Target, the HicA-like predicted RNA-binding protein YcfA: MNYREITRKLMALGCDELPRRGGGSHRKWFNPITQRVTSLPDWGSRDLKPGTIRAAMRQLGIEWKAFENLSKKQPMDEAKGTNPPCKSPPE

Starting antibody Fv, with heavy and light chains each numbered sequentially: VH: EVQLQESGPSLVKPSQTLSLTCSVTGVSITSGYWNWIRKFPGNKFEYMGYIDLDGDTFYNPSLKSRISFTRDTSKNQFYLKLNSVTTEDTATYYCAIANHRIWGAGTTVTVSS VL: DVVMTQSPVSLPVSLGDQASISCRSSQSLLYDNGETYLHWFLQKPGQSPKLLIYKVSNLFSGVPDRFSGSGSGTDFTFKISRVEAEDLGVYFCFQTLSGPWTFGGGTKLEIK

Computed backbone of the complex, before any changes:
């Protein structure tokens, strides 16, 4: 799963990108429900390692099943309001 | 819920260092993105910078030679130090999380002889 | 730095009137992800800033739908369809796209 595919799911969960200040391949993502942030490498079309993706979901407070169970066909052409909310981890 | 509270001196003398603390509850500071903003008399806001979840910092270039941010993860606090203050640093200082969605109440600092 | 120019400085209104506030940025606030990072908040005396609208037109949670935002590029507008007494205070636009984040000078909404 590459950066674009991951971030489409994050947006569907209601997360926001925070604009980066400097160079580099990492972008900051924010979950408004948990108030948590993660860094994701933007390697373009290259897949991120599954462990990197899982760590980012944990950092954002998103349950892995919620992220994994999102439809691969994105509702990007919908008006807002059908996206599932970002979820806190059980802790 | 997430809450932020600023603390520190209300009066600092010129040429001294201003030190402020932001205390965070409801989320770990190792999972957040932490900002300092100040408001001058006359409703003028200035963004001071951030410390992120990795401990990396960004400083407003106007302050870069005078400012530093640190954090203490065991106390769940992050800190502002501003060196060589002048009366022009008199302001209300706020900490805020992420995209400025949640702010602390602010602490007023006066720089005066 | 991005310069944010806000007008008017003071906006006297009667209760129930529409209010409109303009904000202009010295450069485009559009990011490479297609989002525009212009936001609005309200501050009342002695209180923390309260976010109202993020990314031009999205209402923050708990904000009444009489508030709205619009615009693109460098020109943005904030509106209140029917002003209520609880809406009084100073309104600010700000950008989180580029360099140090920068803020408009504020618009004081007051009853005439």
């Amino acid at each position: 799963m590459n950066y674009r595919e991951i971030t489409r799911k994050l947006m569907a969960l209601g997360c926001d990108e925070l604009p980066r200040r400097g160079g580099g391949s990492h972008r900051k993502w924010f979950n408004p429900i948990t108030q948590r942030v993660t860094s994701l490498p933007d390697w373009g079309s290259r897949d991120l390692k599954p462990g990197t993706i899982r760590a980012a979901m944990r950092q954002l407070g998103i349950e892995w099943k919620a992220f994994e169970n999102l439809s691969k066909k994105q509702p990007m052409d919908e008006a807002k309001g059908t996206n599932p909310p970002c979820k806190s981890p059980p802790e | 819920e997430v809450q932020l509270q600023e603390s520190g001196p209300s009066l600092v003398k010129p040429s001294q260092t201003l030190s402020l603390t932001c205390s965070v509850t409801g989320v770990s500071i190792t999972s957040g993105y932490w900002n300092w903003i100040r408001k001058f008399p006359g409703n003028k806001f200035e963004y001071m910078g951030y410390i992120d979840l990795d401990g990396d910092t960004f400083y407003n270039p106007s302050l870069k030679s005078r400012i530093s941010f640190t954090r203490d993860t065991s106390k769940n606090q992050f800190y502002l130090k501003l060196n060589s203050v002048t009366t022009e640093d008199t302001a209300t200082y706020y900490c805020a999380i992420a995209n400025h969605r949640i702010w602390g109440a602010g602490t007023t600092v006066t720089v005066s002889s | 730095d991005v310069v944010m120019t806000q007008s008017p400085v003071s906006l006297p209104v009667s209760l129930g009137d529409q209010a409109s506030i303009s904000c202009r940025s010295s450069q485009s606030l559009l990011y490479d992800n297609g989002e525009t990072y212009l936001h609005w908040f309200l501050q009342k005396p002695g209180q923390s800033p309260k976010l109202l609208i993020y990314k031009v037109s999205n209402l923050f949670s708990g904000v009444p739908d009489r508030f709205s935002g619009s615009g693109s590029g460098t020109d943005f507008t904030f509106k209140i369809s029917r002003v209520e007494a609880e809406d009084l205070g100073v309104y600010f636009c700000f950008q989180t796209l580029s360099g140090p984040w920068t803020f408009g000078g504020g618009t004081k909404l007051e009853i005439k």

The site lay on target strands bearing R27, K28, F30 and Q35 to T38, together with the loop from D16 to R21. All structures and binding effects here were inferred by computation, not observed. Each variant was built from and compared with the incumbent, the best design up to that point.

The first variant combined heavy S31E and G32L with light W101F. In CDR-H1, S31 had rested against target R36 and formed a backbone hydrogen bond with V37, while G32 grazed Q35 and V37. Light W101 had brushed R21. The prediction was a large regression, with no reliable binding arrangement. Larger side chains may have crowded the close approach to the target strand.

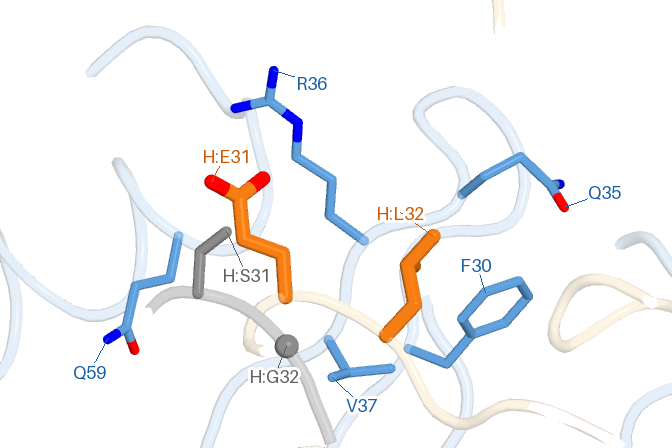
Heavy S31E and G32L near target Q35, R36 and V37, with old side chains gray, new ones orange and target residues blue. Dashes in these pictures mark polar contacts in a single prediction; the text follows the consensus of the predictions, so the two can differ.

Heavy S31D came next, with heavy Y50F and light Y31E. Heavy Y50 had lain against target R21, and light Y31, in CDR-L1, had contacted E17 and P19 while hydrogen-bonding to the R20 backbone. Binding was computed to be much weaker, and the complex was uncertain. Trading a ring for an acid beside E17 plausibly contributed.

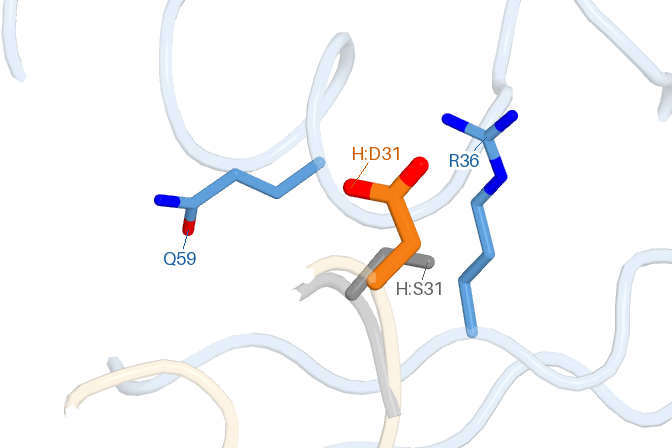
Heavy S31D near target R36 and Q59, overlaid on the earlier design's pose.

Heavy L53K and light L97Y replaced two leucines, the first touching target K28, V37 and T38, the second P19. The target was predicted to be bound far worse, in no dependable orientation. Lysine might have repelled K28, or tyrosine might have been too bulky beside P19.

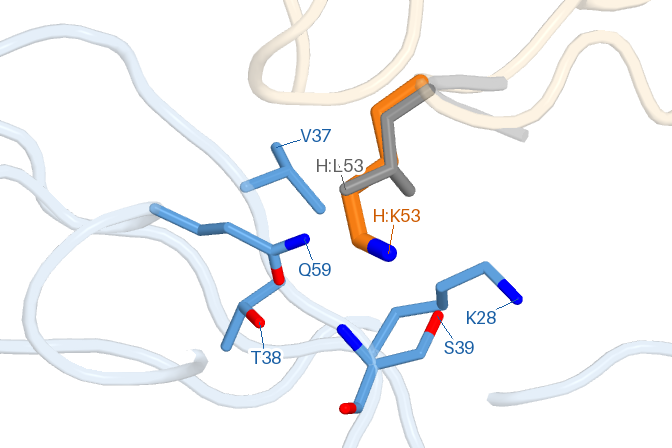
Heavy L53K near target K28, V37 and T38, overlaid on the earlier design's pose.

Heavy F58E and light W101G removed two rings bordering target R21. Their predicted affinity trailed the incumbent's, and the antibody could not be placed with certainty. A possible salt bridge seemed a poor exchange for aromatic surfaces, which can cradle an arginine.

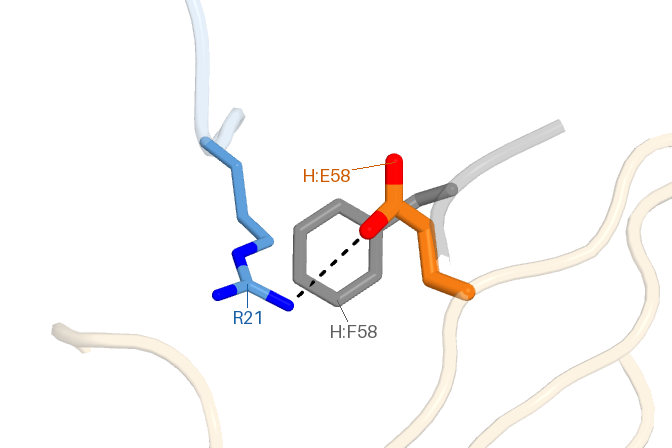
Heavy F58E near target R21.

Another variant joined heavy S31T, at the strand contact, to light W101Y, near target R21, and light D32S. Light D32 had formed a salt bridge with R27, though it also sat near the like-charged E17. These substitutions were expected to weaken binding greatly and gave no trustworthy complex. The lost charge and threonine's added branch were both suspects.

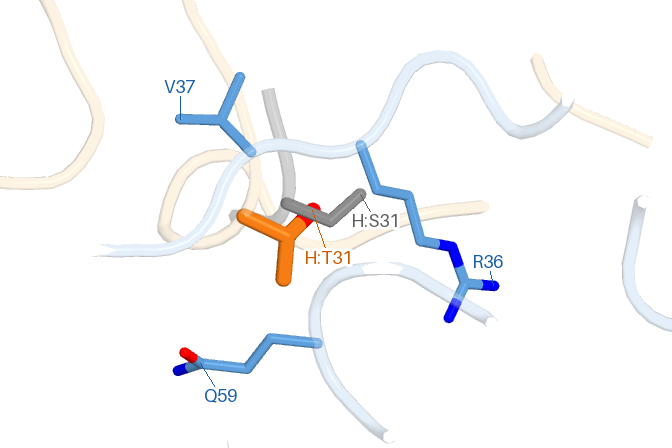
Heavy S31T near target R36 and V37.

Light Y31M replaced the ring over target E17 and P19, and light K55N replaced the CDR-L2 lysine paired with D16. Predicted affinity fell sharply, leaving the binding mode unresolved. Methionine could not supply tyrosine's hydrogen bond, nor asparagine a salt bridge.

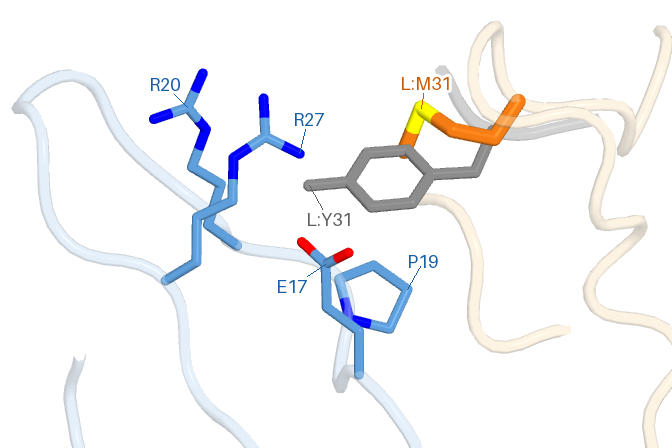
Light Y31M near target E17, P19 and R20, overlaid on the earlier design's pose.

Heavy A98V enlarged a CDR-H3 residue touching target F30, while light W101Y altered the ring skimming R21. The pair was a predicted improvement and became the incumbent. Valine reached L18, F30 and V37, perhaps covering this hydrophobic patch more fully in that setting. Light Y101 held no lasting contact, and light G99 lost its backbone hydrogen bond to R21. Tyrosine's presence here suggested that it had not caused the earlier setback alone.

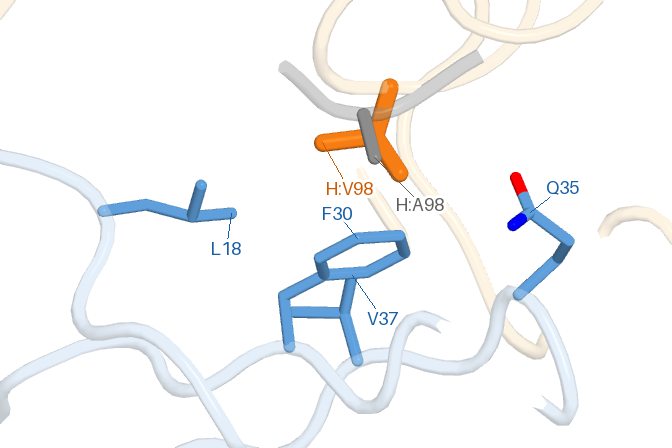
Heavy A98V near target L18, F30 and V37.

Heavy F58W and R101H were then combined with light E35Q. Heavy F58 had contacted target R21, heavy R101 had touched F30 and formed a salt bridge with D16, and light E35 had lacked a regular partner. The computed verdict was weaker binding. Tryptophan kept R21, histidine kept F30, and glutamine just reached M11. The salt bridge disappeared, possibly a cost in this version of CDR-H3.

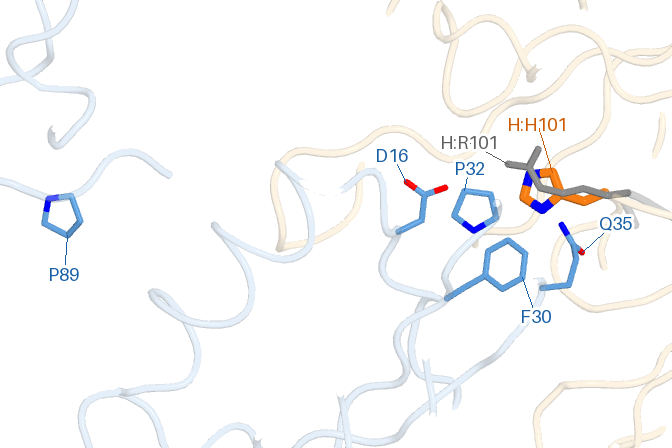
Heavy R101H near target D16, F30 and P32.

The next variant carried heavy V98A, trimming the contact with target L18, F30 and V37, along with heavy R101T and light D32S, removing the partners of D16 and R27. The target was predicted to be held far less well, with no credible placement. Losing both salt bridges together may have been too costly.

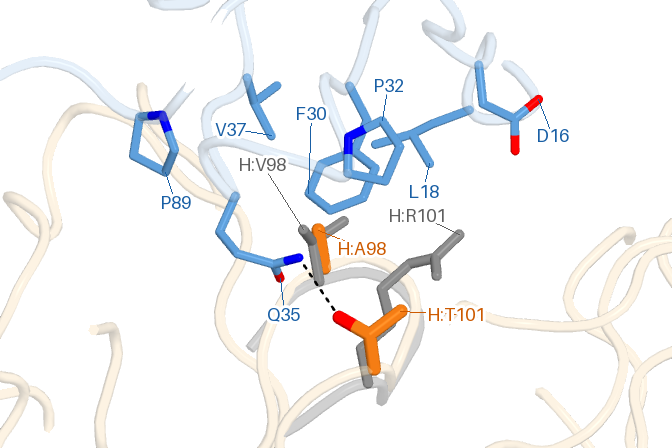
Heavy V98A and R101T near target D16, L18, F30 and V37.

Heavy F58W and R101H returned without the light-chain substitution, again replacing residues that touched target R21, D16 and F30. Modelled affinity once more fell short of the incumbent's. Tryptophan made no persistent contact, and histidine instead lay against Q35 and hydrogen-bonded to it. Light E35Q had therefore not been needed for the decline.

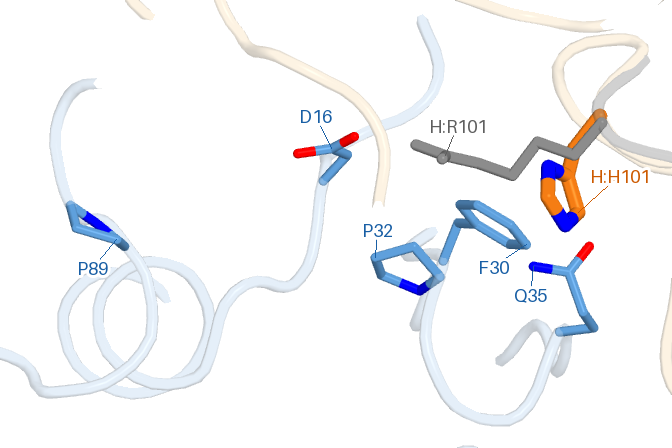
Heavy R101H near target D16, F30 and Q35.

Heavy S31T and Y33F were tried with light Y31H. Heavy S31 had adjoined the target strand, heavy Y33 had met K28 and V37, and light Y31 had covered the E17 to R20 stretch. Much weaker binding was expected, and no convincing complex emerged. Although conservative, the substitutions added a branch and removed two tyrosine hydroxyls, any of which could have disturbed the fit.

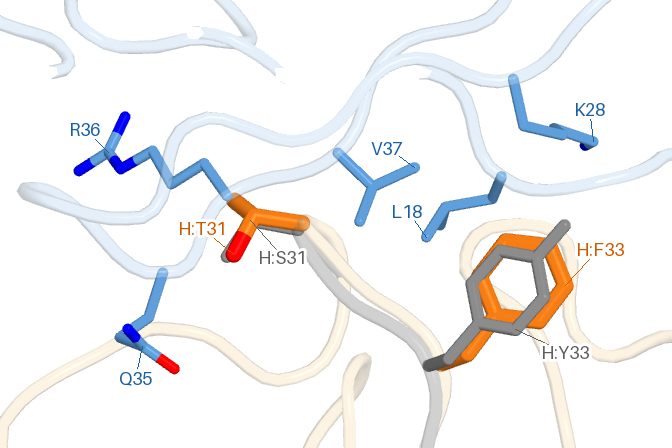
Heavy Y33F and S31T near target K28, R36 and V37, overlaid on the earlier design's pose.

Heavy N99H was accompanied by light Y54N and F60A. Heavy N99 had by then been touching target F30, framework residue light Y54 had grazed D16, and light F60 had no consistent contact. Predicted affinity improved, and all three were retained. Histidine settled against L18 and asparagine hydrogen-bonded to D16, while alanine stayed clear and heavy V98 lost V37. Either new contact could have helped.

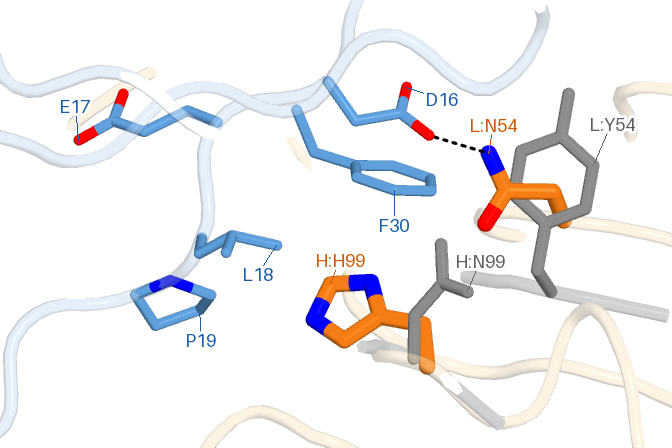
Heavy N99H and light Y54N near target D16, L18 and F30.

Heavy F58W and R101H were next joined by heavy H100G. F58 had bordered target R21, R101 had engaged D16, F30 and P32, and H100 had made no sustained contact. This was a computed gain and became the incumbent. Tryptophan met R21 and histidine F30, while light K55 gained contact with D16 and light Y31 lost a hydrogen bond to R27. Glycine, itself without a partner, may have let CDR-H3 accommodate the previously unfavorable pair, although the preceding substitutions had also changed the background.

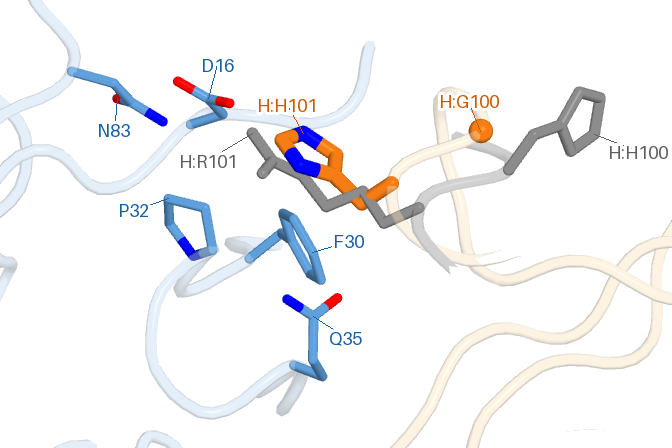
Heavy R101H and H100G near target D16, F30 and P32.

Light Y31M revisited the tyrosine on the target loop, alongside light L59F at a CDR-L2 position lacking stable contact. Binding was judged weaker in the model. Methionine retained E17 and P19 but not the R20 hydrogen bond, and phenylalanine found no partner. Light D32 lost its bridge to R27, and heavy Y33 and D52 lost packing against K28. The tyrosine may thus have steadied its surroundings.

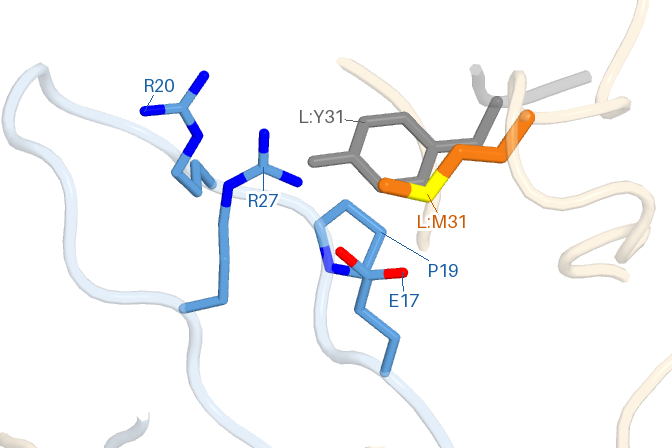
Light Y31M near target E17, P19, R20 and R27.

Heavy T30Q and H101M were combined with light K55N. Heavy T30 had no regular contact, heavy H101 had touched target F30, and light K55 had bridged to D16. The target was predicted to be bound far worse. Neither new heavy residue engaged it, and asparagine only skimmed D16. Heavy Y33 gained V37 and H99 gained F30, but D52 lost K28 and V98 lost L18. Leaving D16 without a positive partner probably contributed.

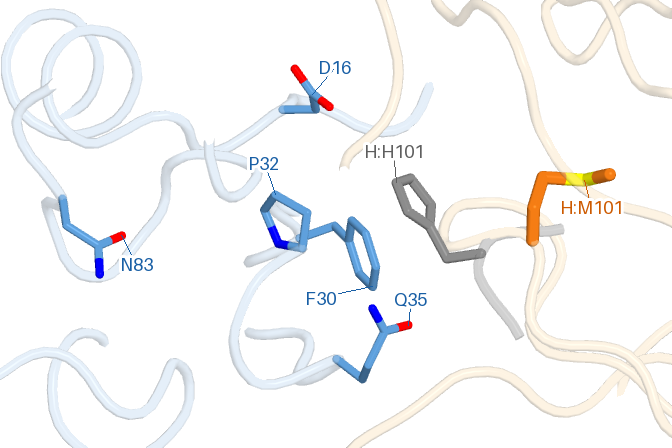
Heavy H101M near target D16, F30 and P32.

Heavy I97V and V98A shortened adjacent CDR-H3 residues, which had contacted target F30 and Q35, and L18 and F30, respectively. Their predicted affinity exceeded the incumbent's, and both were kept. Valine retained F30 and alanine both its partners, while light Y31 and G99 regained hydrogen bonds to R27 and R21. With the loop remodelled, less bulk may have allowed better seating.

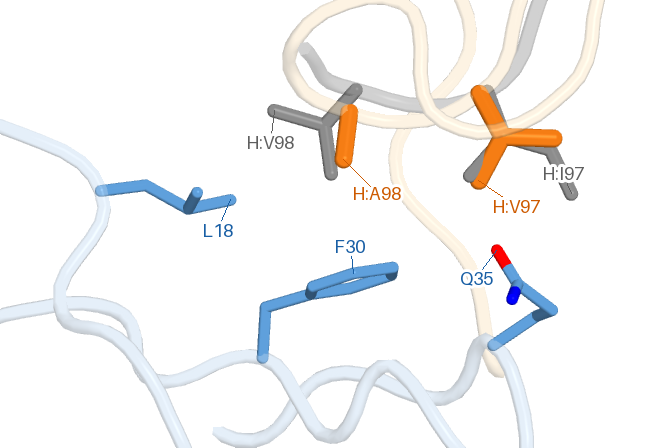
Heavy V98A and I97V near target L18, F30 and Q35.

This variant was the best overall, with a confidently modelled interface and far better predicted binding than the start. It carried heavy F58W, I97V, N99H, H100G and R101H, and light Y54N, F60A and W101Y.

Final design: VH: EVQLQESGPSLVKPSQTLSLTCSVTGVSITSGYWNWIRKFPGNKFEYMGYIDLDGDTWYNPSLKSRISFTRDTSKNQFYLKLNSVTTEDTATYYCAVAHGHIWGAGTTVTVSS VL: DVVMTQSPVSLPVSLGDQASISCRSSQSLLYDNGETYLHWFLQKPGQSPKLLINKVSNLASGVPDRFSGSGSGTDFTFKISRVEAEDLGVYFCFQTLSGPYTFGGGTKLEIK

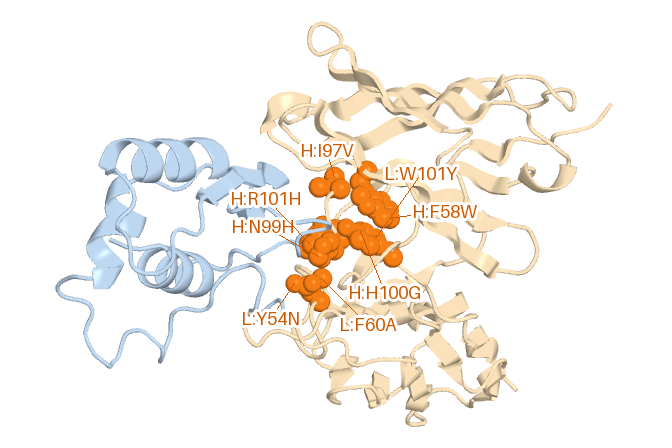
The final complex, with the target pale blue, the antibody pale orange and side chains differing from the start as orange spheres.

Taken together, the predictions favored compact hydrophobic residues at heavy 97 and 98 over target L18 and F30, followed by histidine, glycine and histidine at 99 to 101. They favored serine at heavy 31 beside the target strand, leucines at heavy 53 and light 97, and aromatic residues around R21 at heavy 50, heavy 58 and light 101. Light 31 suited tyrosine, which combined loop packing with hydrogen bonds. Charges were best matched: light K55, supported by N54, to D16, light D32 to R27, and heavy D52 to K28.

The predictions disfavored enlarging heavy S31, replacing light Y31, placing lysine beside K28 or removing those three salt bridges. Since substitutions always came in groups, these preferences rested on combinations, and those at heavy 58, 98 and 101 appeared to depend on the surrounding sequence.